Variants of a minibinder against an archaeal KH domain protein

The target was a K Homology domain-containing protein from Archaea.

Target sequence: MKYVRIPASRVGALIGPGGKTKRKLEELSGCDISIDSDEGLFEIIKGNEKDALKNLQVINTAKAIGRGFSPEIAYQLLEMEYYFEIVDIRDYVGRSKKRLGTVRGRLIGRGGKTRHIIEDMTGCNLAIQGHTVCIISDLEGLEAAKVAISMVLSGSEHGSVYKYLESFRRRLH

Starting binder sequence: GRAERIRREFEIAMRRKFKPPAKLAILVAIRIKLLKLMKEAGATPEYRELLGAVNKAIGDAERAEQ

Co-folded model of the target and the binder:
């Protein structure tokens, strides 16, 4: 049985108005899904027998919604080309709340500029919430986004991060 | 095409440091894509060789996980 626990504050987004998001997830995945609002439990009751990848993808879609992605963005994970990754900021700065806030601010940048540049240059979508940075991207963009995020979290200057991203983009085209 | 993208994904999965559970999930996705391609377009010697490499990598990732 495949399942994932979702924060209570995000279960509403996973179900959607009138259950619309849950039904869309079932349609796109070919899975039968149960969502327990009280426990925050997302569960595959019956998986997709014709396409086993959909079973993996729908779990990741639920995780992505739980980590703050809109359903519309998270639906990308039901495509063959997209992957989901969670980066724990605490792996870089430890448990200090002060350092966590500082480093999150640096990653977002003024007006969200740093976040948007990473997204634009790699083609990824980012969700920064709590102590995590979550990434939805194709595998090449995922690799580049992780490197850029790691550089920022490790204290690299933004100029160096932007040079890396420009180099990555040149290799694609 | 599809084969080139699958090979590229496999290269990235093997070149970059992923935590063992994430690496295994990526490799399994790559295997599923390759098996689908082989079913639709034919199981050429090149595709069989790639599948062998992917299967070995999955086994190595499973052992690294424990």
């Amino acid at each position: 049985m495949k399942y994932v626990r979702i924060p209570a504050s995000r279960v509403g987004a996973l179900i959607g108005p009138g259950g619309k998001t849950k039904r869309k997830l079932e349609e796109l995945s070919g899975c039968d899904i149960s969502i327990d609002s009280d426990e925050g439990l997302f569960e595959i009751i019956k998986g997709n027998e014709k396409d086993a990848l959909k079973n993996l993808q729908v779990i990741n879609t639920a995780k992505a919604i739980g980590r703050g992605f809109s359903p519309e963005i998270a639906y990308q994970l039901l495509e063959m080309e997209y992957y989901f990754e969670i980066v724990d900021i605490r792996d870089y700065v430890g448990r200090s709340k002060k350092r966590l806030g500082t480093v999150r601010g640096r990653l977002i940048g003024r007006g969200g500029k740093t976040r948007h540049i990473i997204e634009d240059m790699t083609g990824c979508n980012l969700a920064i919430q709590g102590h995590t940075v979550c990434i939805i991207s194709d595998l090449e963009g995922l690799e580049a986004a992780k490197v850029a995020i790691s550089m920022v979290l490790s204290g690299s200057e933004h100029g160096s991060v932007y040079k890396y991203l420009e180099s990555f983009r040149r290799r694609l085209h | 095409g599809r084969a080139e993208r699958i090979r590229r994904e496999f290269e990235i999965a093997m070149r970059r440091k992923f935590k063992p559970p994430a690496k295994l999930a990526i490799l399994v996705a790559i295997r599923i894509k390759l098996l689908k391609l082989m079913k639709e377009a034919g199981a050429t010697p090149e595709y069989r060789e790639l599948l062998g490499a992917v299967n070995k990598a999955i086994g190595d990732a499973e052992r690294a996980e424990q």

Nothing here was measured experimentally; all structures and binding effects are computational predictions.

The first mutant changed the binder's arginine 5 to glutamate and isoleucine 26 to valine. Arg5 had formed a salt bridge with the target's Glu81, and Ile26 had rested against its Tyr83 and Leu139. For this pair, the model expected binding to fall, and the starting sequence remained the working design. No reliable bound arrangement emerged; charge repulsion, looser packing or both may have contributed.

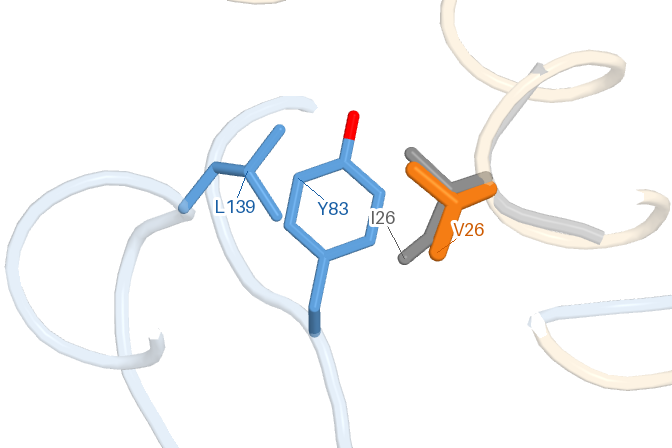
Isoleucine 26 to valine is overlaid on the earlier pose, with the old side chain gray, the new one orange, and target Tyr83 and Leu139 blue. These views use one predicted model apiece and draw its polar contacts as dashes; some don't hold up in repeat predictions, and the text doesn't count them.

Alanine 29 to glycine removed a methyl group from the binder's second helix that had grazed the target's Leu53 and Tyr83. This variant lost predicted affinity and was set aside. Its placement was uncertain, but glycine may have loosened the helix as well as giving up a small nonpolar contact.

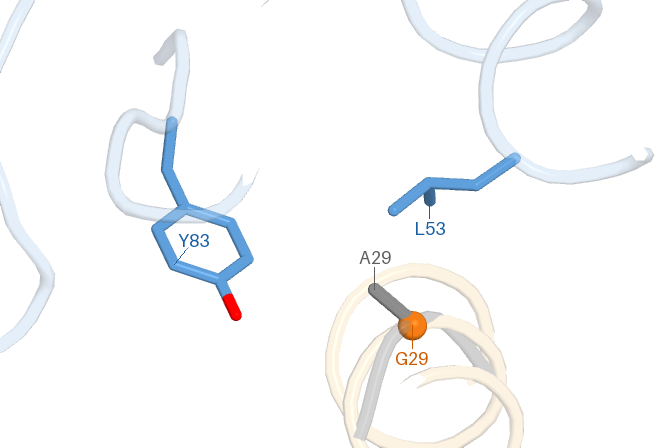
Alanine 29 to glycine is overlaid on the earlier pose beside target Leu53 and Tyr83.

Arginine 16 to tyrosine came with isoleucine 30 to tryptophan. Arg16, in a binder loop, had paired with the target's Glu143, while Ile30 had only brushed the target's Tyr83. The modelled interaction suffered, and neither replacement was kept. The complex was poorly defined, and either aromatic ring might have been hard to accommodate.

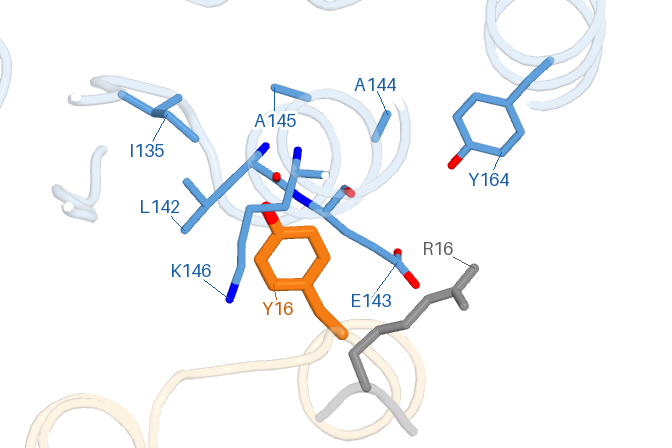
Arginine 16 to tyrosine is overlaid on the earlier pose near target Leu142, Glu143 and Lys146.

The next mutant changed arginine 8 to aspartate and lysine 33 to arginine. Arg8 had made a salt bridge to the target's Glu140, and Lys33 had hydrogen-bonded to the target's Tyr83 and Met80 backbone. Binding was expected to weaken, so the working design stood. Aspartate could have repelled Glu140, but there was no dependable structure, and the two effects could not be separated.

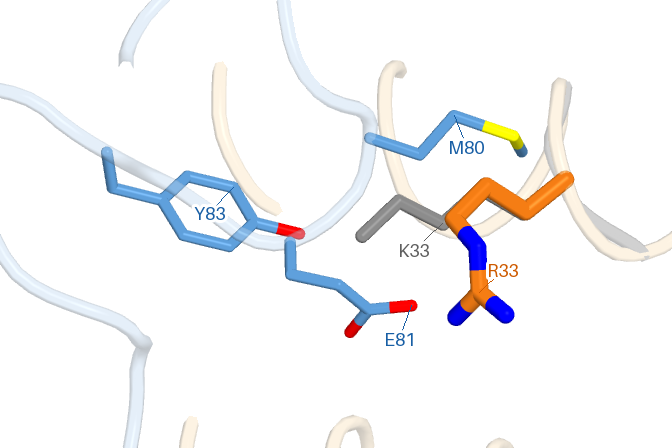
Lysine 33 to arginine is overlaid on the earlier pose beside target Met80, Glu81 and Tyr83.

Lysine 19 to threonine altered a binder loop residue that had formed a salt bridge with the target's Asp91. The variant gained predicted affinity and became the working design. Thr19 lay against the target's Glu85 and made both backbone and side-chain hydrogen bonds with it. The binder's Phe18 also gained contact with target Leu142, and its Lys33 with target Leu53. The short hydroxyl-bearing residue probably seated the loop more closely than a flexible lysine had.

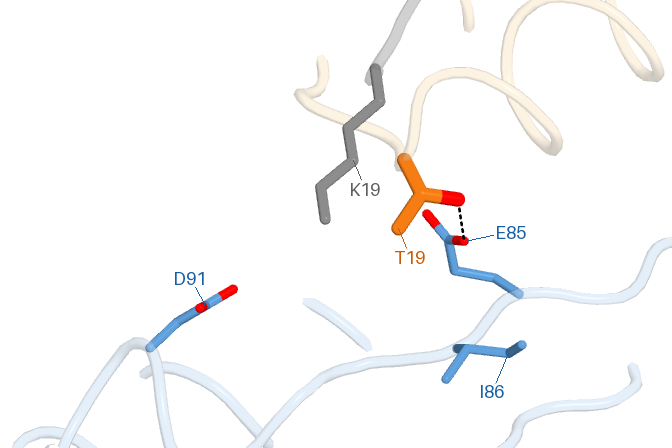
Lysine 19 to threonine is shown with target Glu85, Ile86 and Asp91.

Isoleucine 12 to histidine was then paired with lysine 17 to glutamate. Ile12, in the binder's first helix, had nestled among the target's Leu139, Glu140 and Glu143, and Lys17 had made a backbone hydrogen bond to target Lys146. The predicted interaction suffered greatly, and the pair was dropped. No clear binding mode remained. A polar ring may have fitted poorly, or the added negative charge may have been unwelcome near an acidic surface.

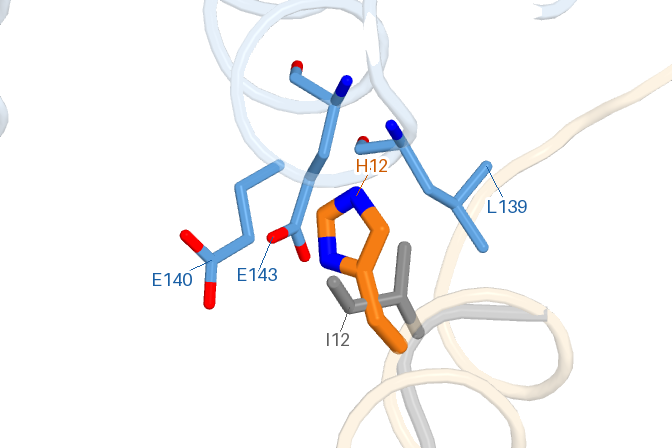
Isoleucine 12 to histidine is overlaid on the earlier pose among target Leu139, Glu140 and Glu143.

Another mutant combined alanine 22 to glycine with lysine 33 to leucine. Ala22 had lightly met the target's Phe84 and Glu85. Lys33 by then touched target Leu53, paired with Glu81 and hydrogen-bonded to Tyr83. The model expected binding to fall sharply, and neither change was retained. The geometry was unreliable, though leucine could not supply lysine's polar bonds and glycine may have weakened the helix.

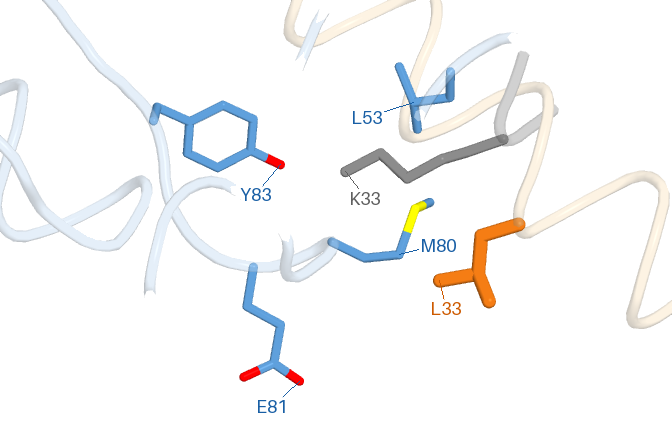
Lysine 33 to leucine is shown with target Leu53, Met80, Glu81 and Tyr83.

Isoleucine 12 to valine, with arginine 15 to leucine, shortened the side chain against the target's Leu139 and removed a salt bridge to its Glu143. This variant lost much of its predicted affinity and was discarded. It could not be placed with confidence, and either the packing or the charge might have mattered.

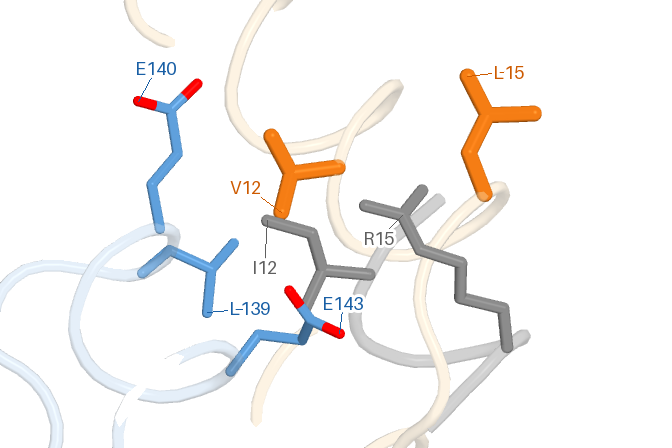
Isoleucine 12 to valine and arginine 15 to leucine are shown with target Leu139, Glu140 and Glu143.

Isoleucine 12 to glutamate put a carboxylate where a hydrocarbon had met the target's Leu139, Glu140 and Glu143. The computed interaction suffered severely, so isoleucine stayed. No settled complex was found; lost nonpolar contact and repulsion from the target's glutamates were plausible causes.

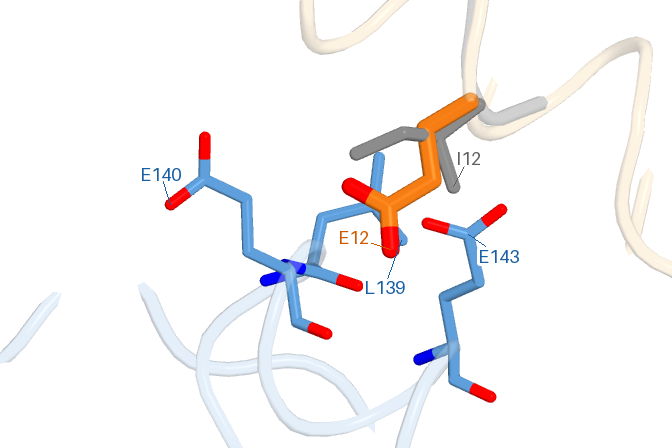
Isoleucine 12 to glutamate is overlaid on the earlier pose among target Leu139, Glu140 and Glu143.

Isoleucine 12 to arginine brought the opposite charge to the same patch. The model again expected a steep fall in binding, and the replacement was rejected. Although its contacts were uncertain, the result suggested that complementary charge could not stand in for isoleucine's fit.

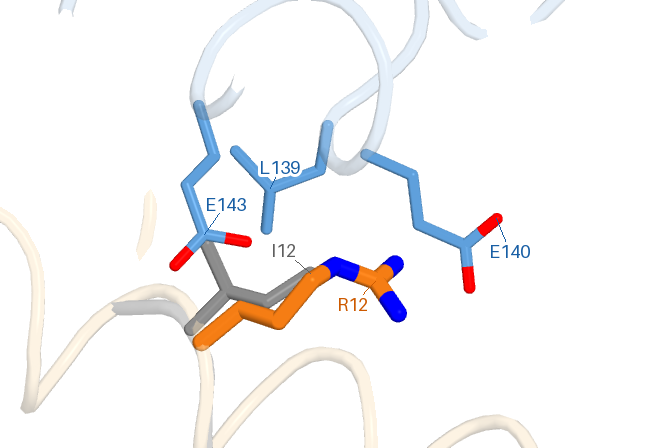
Isoleucine 12 to arginine is overlaid on the earlier pose among target Leu139, Glu140 and Glu143.

Isoleucine 12 to arginine was also combined with alanine 22 to tyrosine, at the position that had skimmed the target's Phe84 and Glu85. Predicted affinity lay far below that of the working design, which was kept. The pose was undetermined, and because arginine alone had been so costly, little could be learned about the tyrosine.

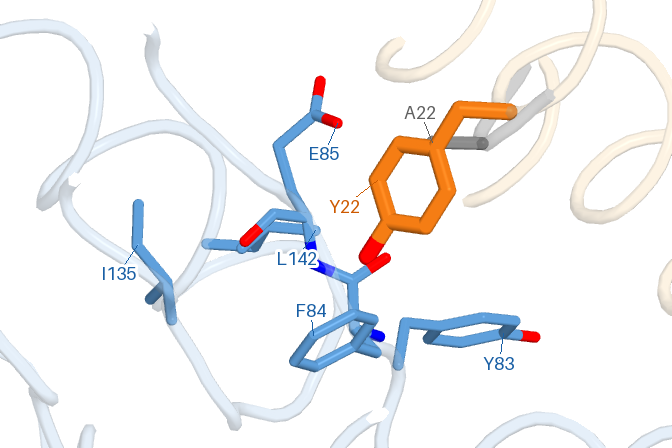
Alanine 22 to tyrosine is overlaid on the earlier pose near target Tyr83, Phe84 and Glu85.

Isoleucine 12 to valine, now alone, took a single carbon from the side chain lying against the target's Leu139, Glu140 and Glu143. The modelled interaction suffered greatly, and valine was not adopted. Even this conservative replacement left no convincing complex, implying that the site needed isoleucine's reach as well as its nonpolar character.

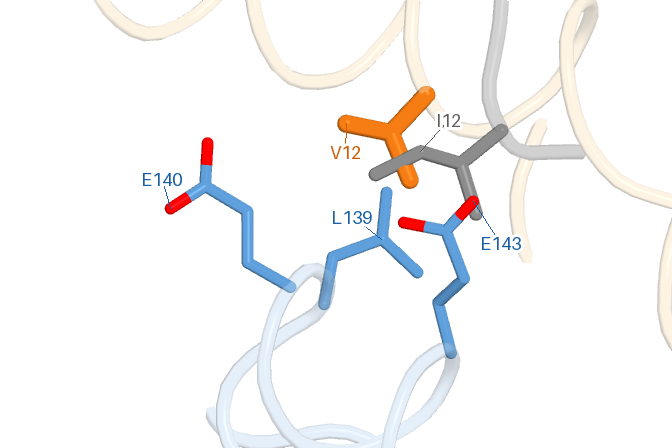
Isoleucine 12 to valine is shown with target Leu139, Glu140 and Glu143.

Glutamate 9 to tyrosine changed a binder residue that had leaned on the target's Tyr83 and Leu139 and hydrogen-bonded to the former. Binding was expected to drop steeply, and glutamate was retained. The new contacts could not be trusted, but the ring may have crowded this part of the interface.

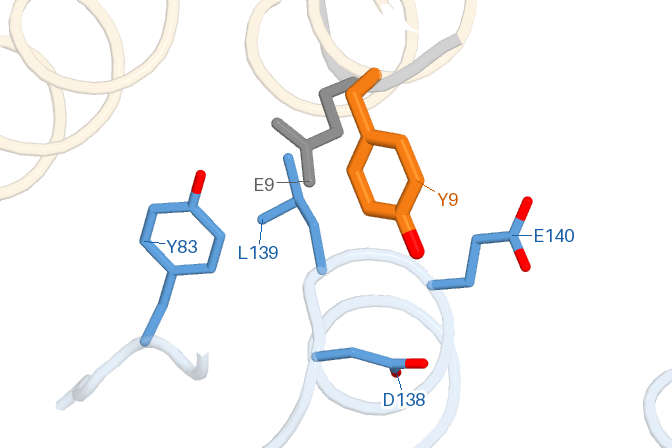
Glutamate 9 to tyrosine is overlaid on the earlier pose near target Tyr83, Asp138, Leu139 and Glu140.

Isoleucine 12 to tyrosine introduced an aromatic ring at the contact with the target's Leu139, Glu140 and Glu143. The variant showed a large loss of predicted affinity and was set aside. It too lacked a well-defined pose. With smaller, larger and charged residues all disfavored, a close match of shape seemed the likeliest requirement.

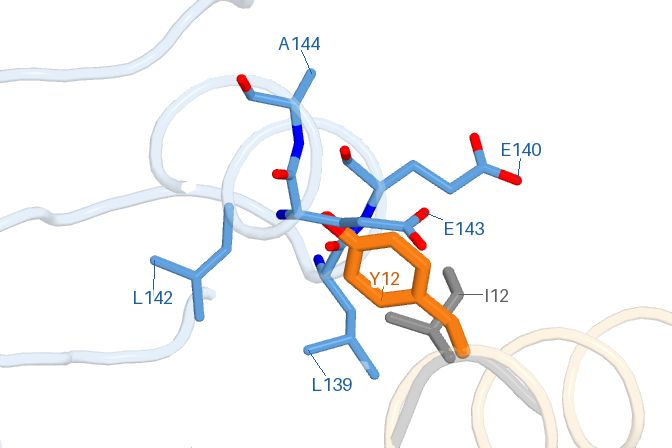
Isoleucine 12 to tyrosine is overlaid on the earlier pose near target Leu139, Glu140, Leu142 and Glu143.

Arginine 16 to threonine shortened a loop residue that, in the working design, rested on the target's Glu143 without a salt bridge. The predicted interaction benefited greatly, and this mutant became the working design. Thr16 kept the packing and added a hydrogen bond to Glu143. The binder's Ala22, Val28 and Lys33 gained contacts with target Glu85, Leu53 and Met80, respectively, while its Glu9 parted from target Tyr83 and its Ile32 from target Ala52. A compact hydrogen-bonding residue probably anchored the loop and let the second helix settle differently.

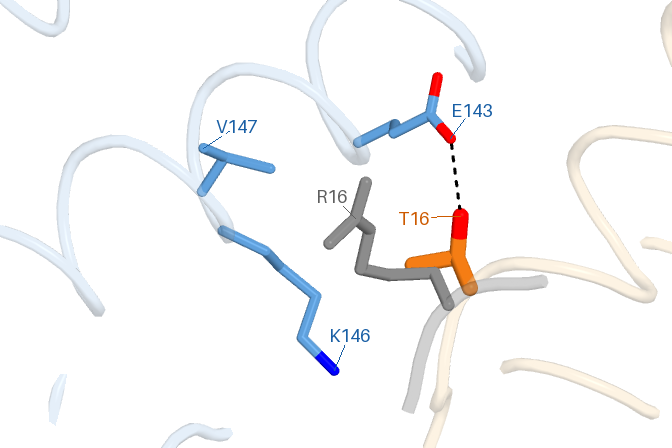
Arginine 16 to threonine is shown with target Glu143, Lys146 and Val147.

Isoleucine 12 to glutamate recurred in this background, where Ile12 touched the target's Leu139 and Glu143. The model expected binding to fall sharply, and isoleucine was kept. With no credible complex predicted, the altered loop apparently could not compensate for losing this nonpolar contact.

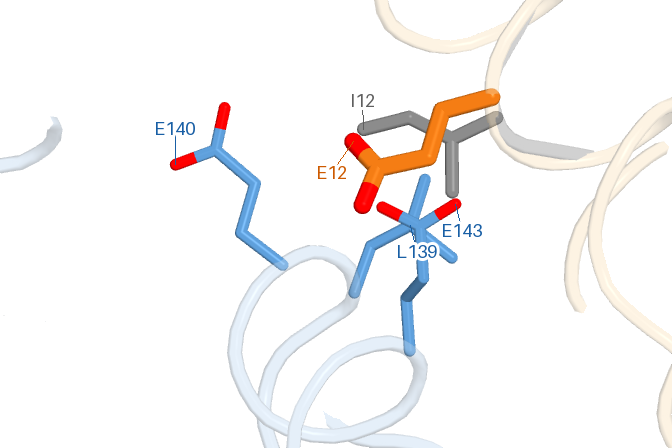
Isoleucine 12 to glutamate is overlaid on the working design's pose beside target Leu139, Glu140 and Glu143.

Arginine 8 to histidine came with glutamate 65 to methionine. Arg8 had formed a salt bridge with the target's Glu140, whereas Glu65, in the binder's third helix, had no lasting target contact. The variant gained predicted affinity, and both replacements were carried forward. His8 only grazed Glu140, which now paired with the binder's Arg5. Met65 made no steady contact, and the binder's Phe18 lost its contact with target Lys146. These shifts did not clearly explain the gain, and neither replacement could be credited alone.

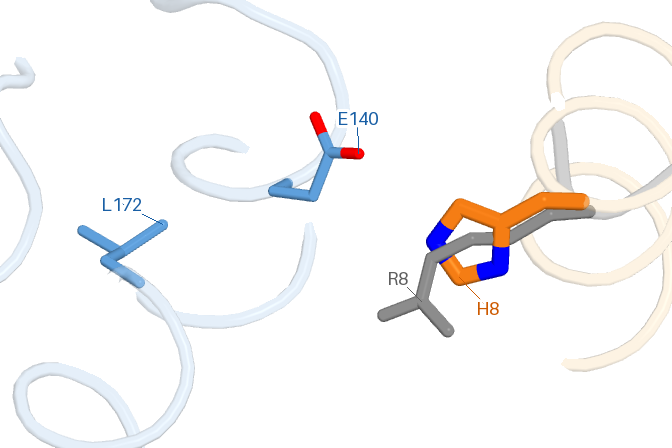
Arginine 8 to histidine is shown with target Glu140 and Leu172.

Leucine 24 to isoleucine moved the branch point of a binder side chain that had lain against the target's Leu56. The computed interaction was essentially unaffected, and leucine stayed. Ile24 made only glancing contact with Leu56, suggesting that close packing here contributed little.

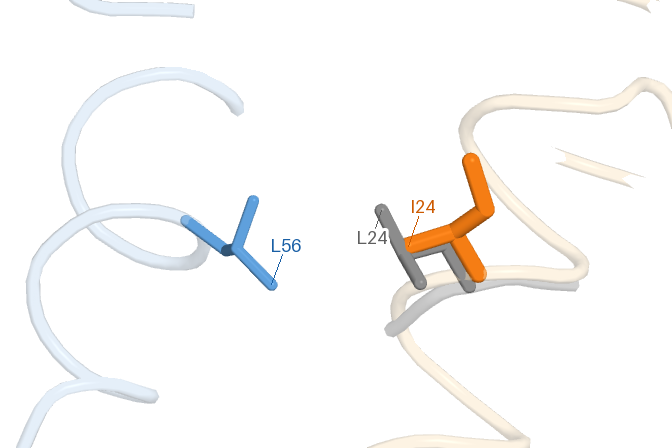
Leucine 24 to isoleucine is shown with target Leu56.

The best design overall carried His8, Thr16, Thr19 and Met65. Its interface was confidently modelled, and it was predicted to bind far better than the starting design.

Final binder sequence: GRAERIRHEFEIAMRTKFTPPAKLAILVAIRIKLLKLMKEAGATPEYRELLGAVNKAIGDAERAMQ

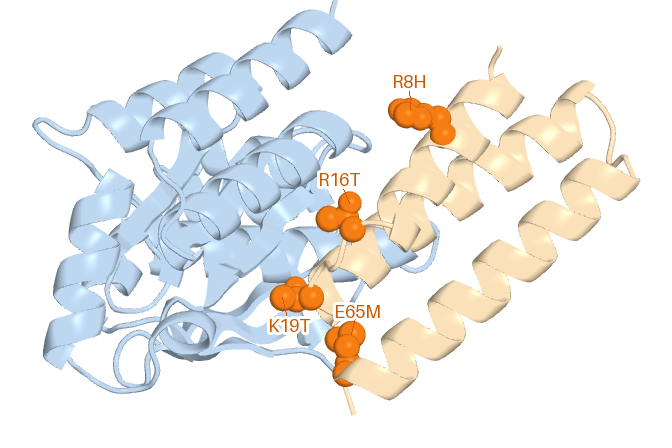
The whole final complex is shown with the target pale blue, the binder pale orange, and side chains that differ from the start as orange spheres.

Against this target, the predictions favored a closely fitted nonpolar center bordered by polar contacts. The clearest preference was for isoleucine at binder position 12, against the target's Leu139, Glu140 and Glu143. In the loop, they favored threonine over the original long basic residues at positions 16 and 19, hydrogen-bonded to target Glu143 and Glu85. The final model also placed the binder's Phe18 and Ile26 on target Leu139, its Ala29 on target Tyr83, and its Val28 and Ile32 on target Leu53. The binder's Arg5, Arg15 and Lys33 paired with target Glu140, Glu143 and Glu81, respectively, although none of these basic residues was varied alone.

The predictions disfavored valine, glutamate, arginine or tyrosine at binder position 12, tyrosine at position 9 and glycine at position 29, while position 24 tolerated isoleucine. Despite the acidic target surface, they appeared to reward fit and well-placed hydrogen bonds more than positive charge alone.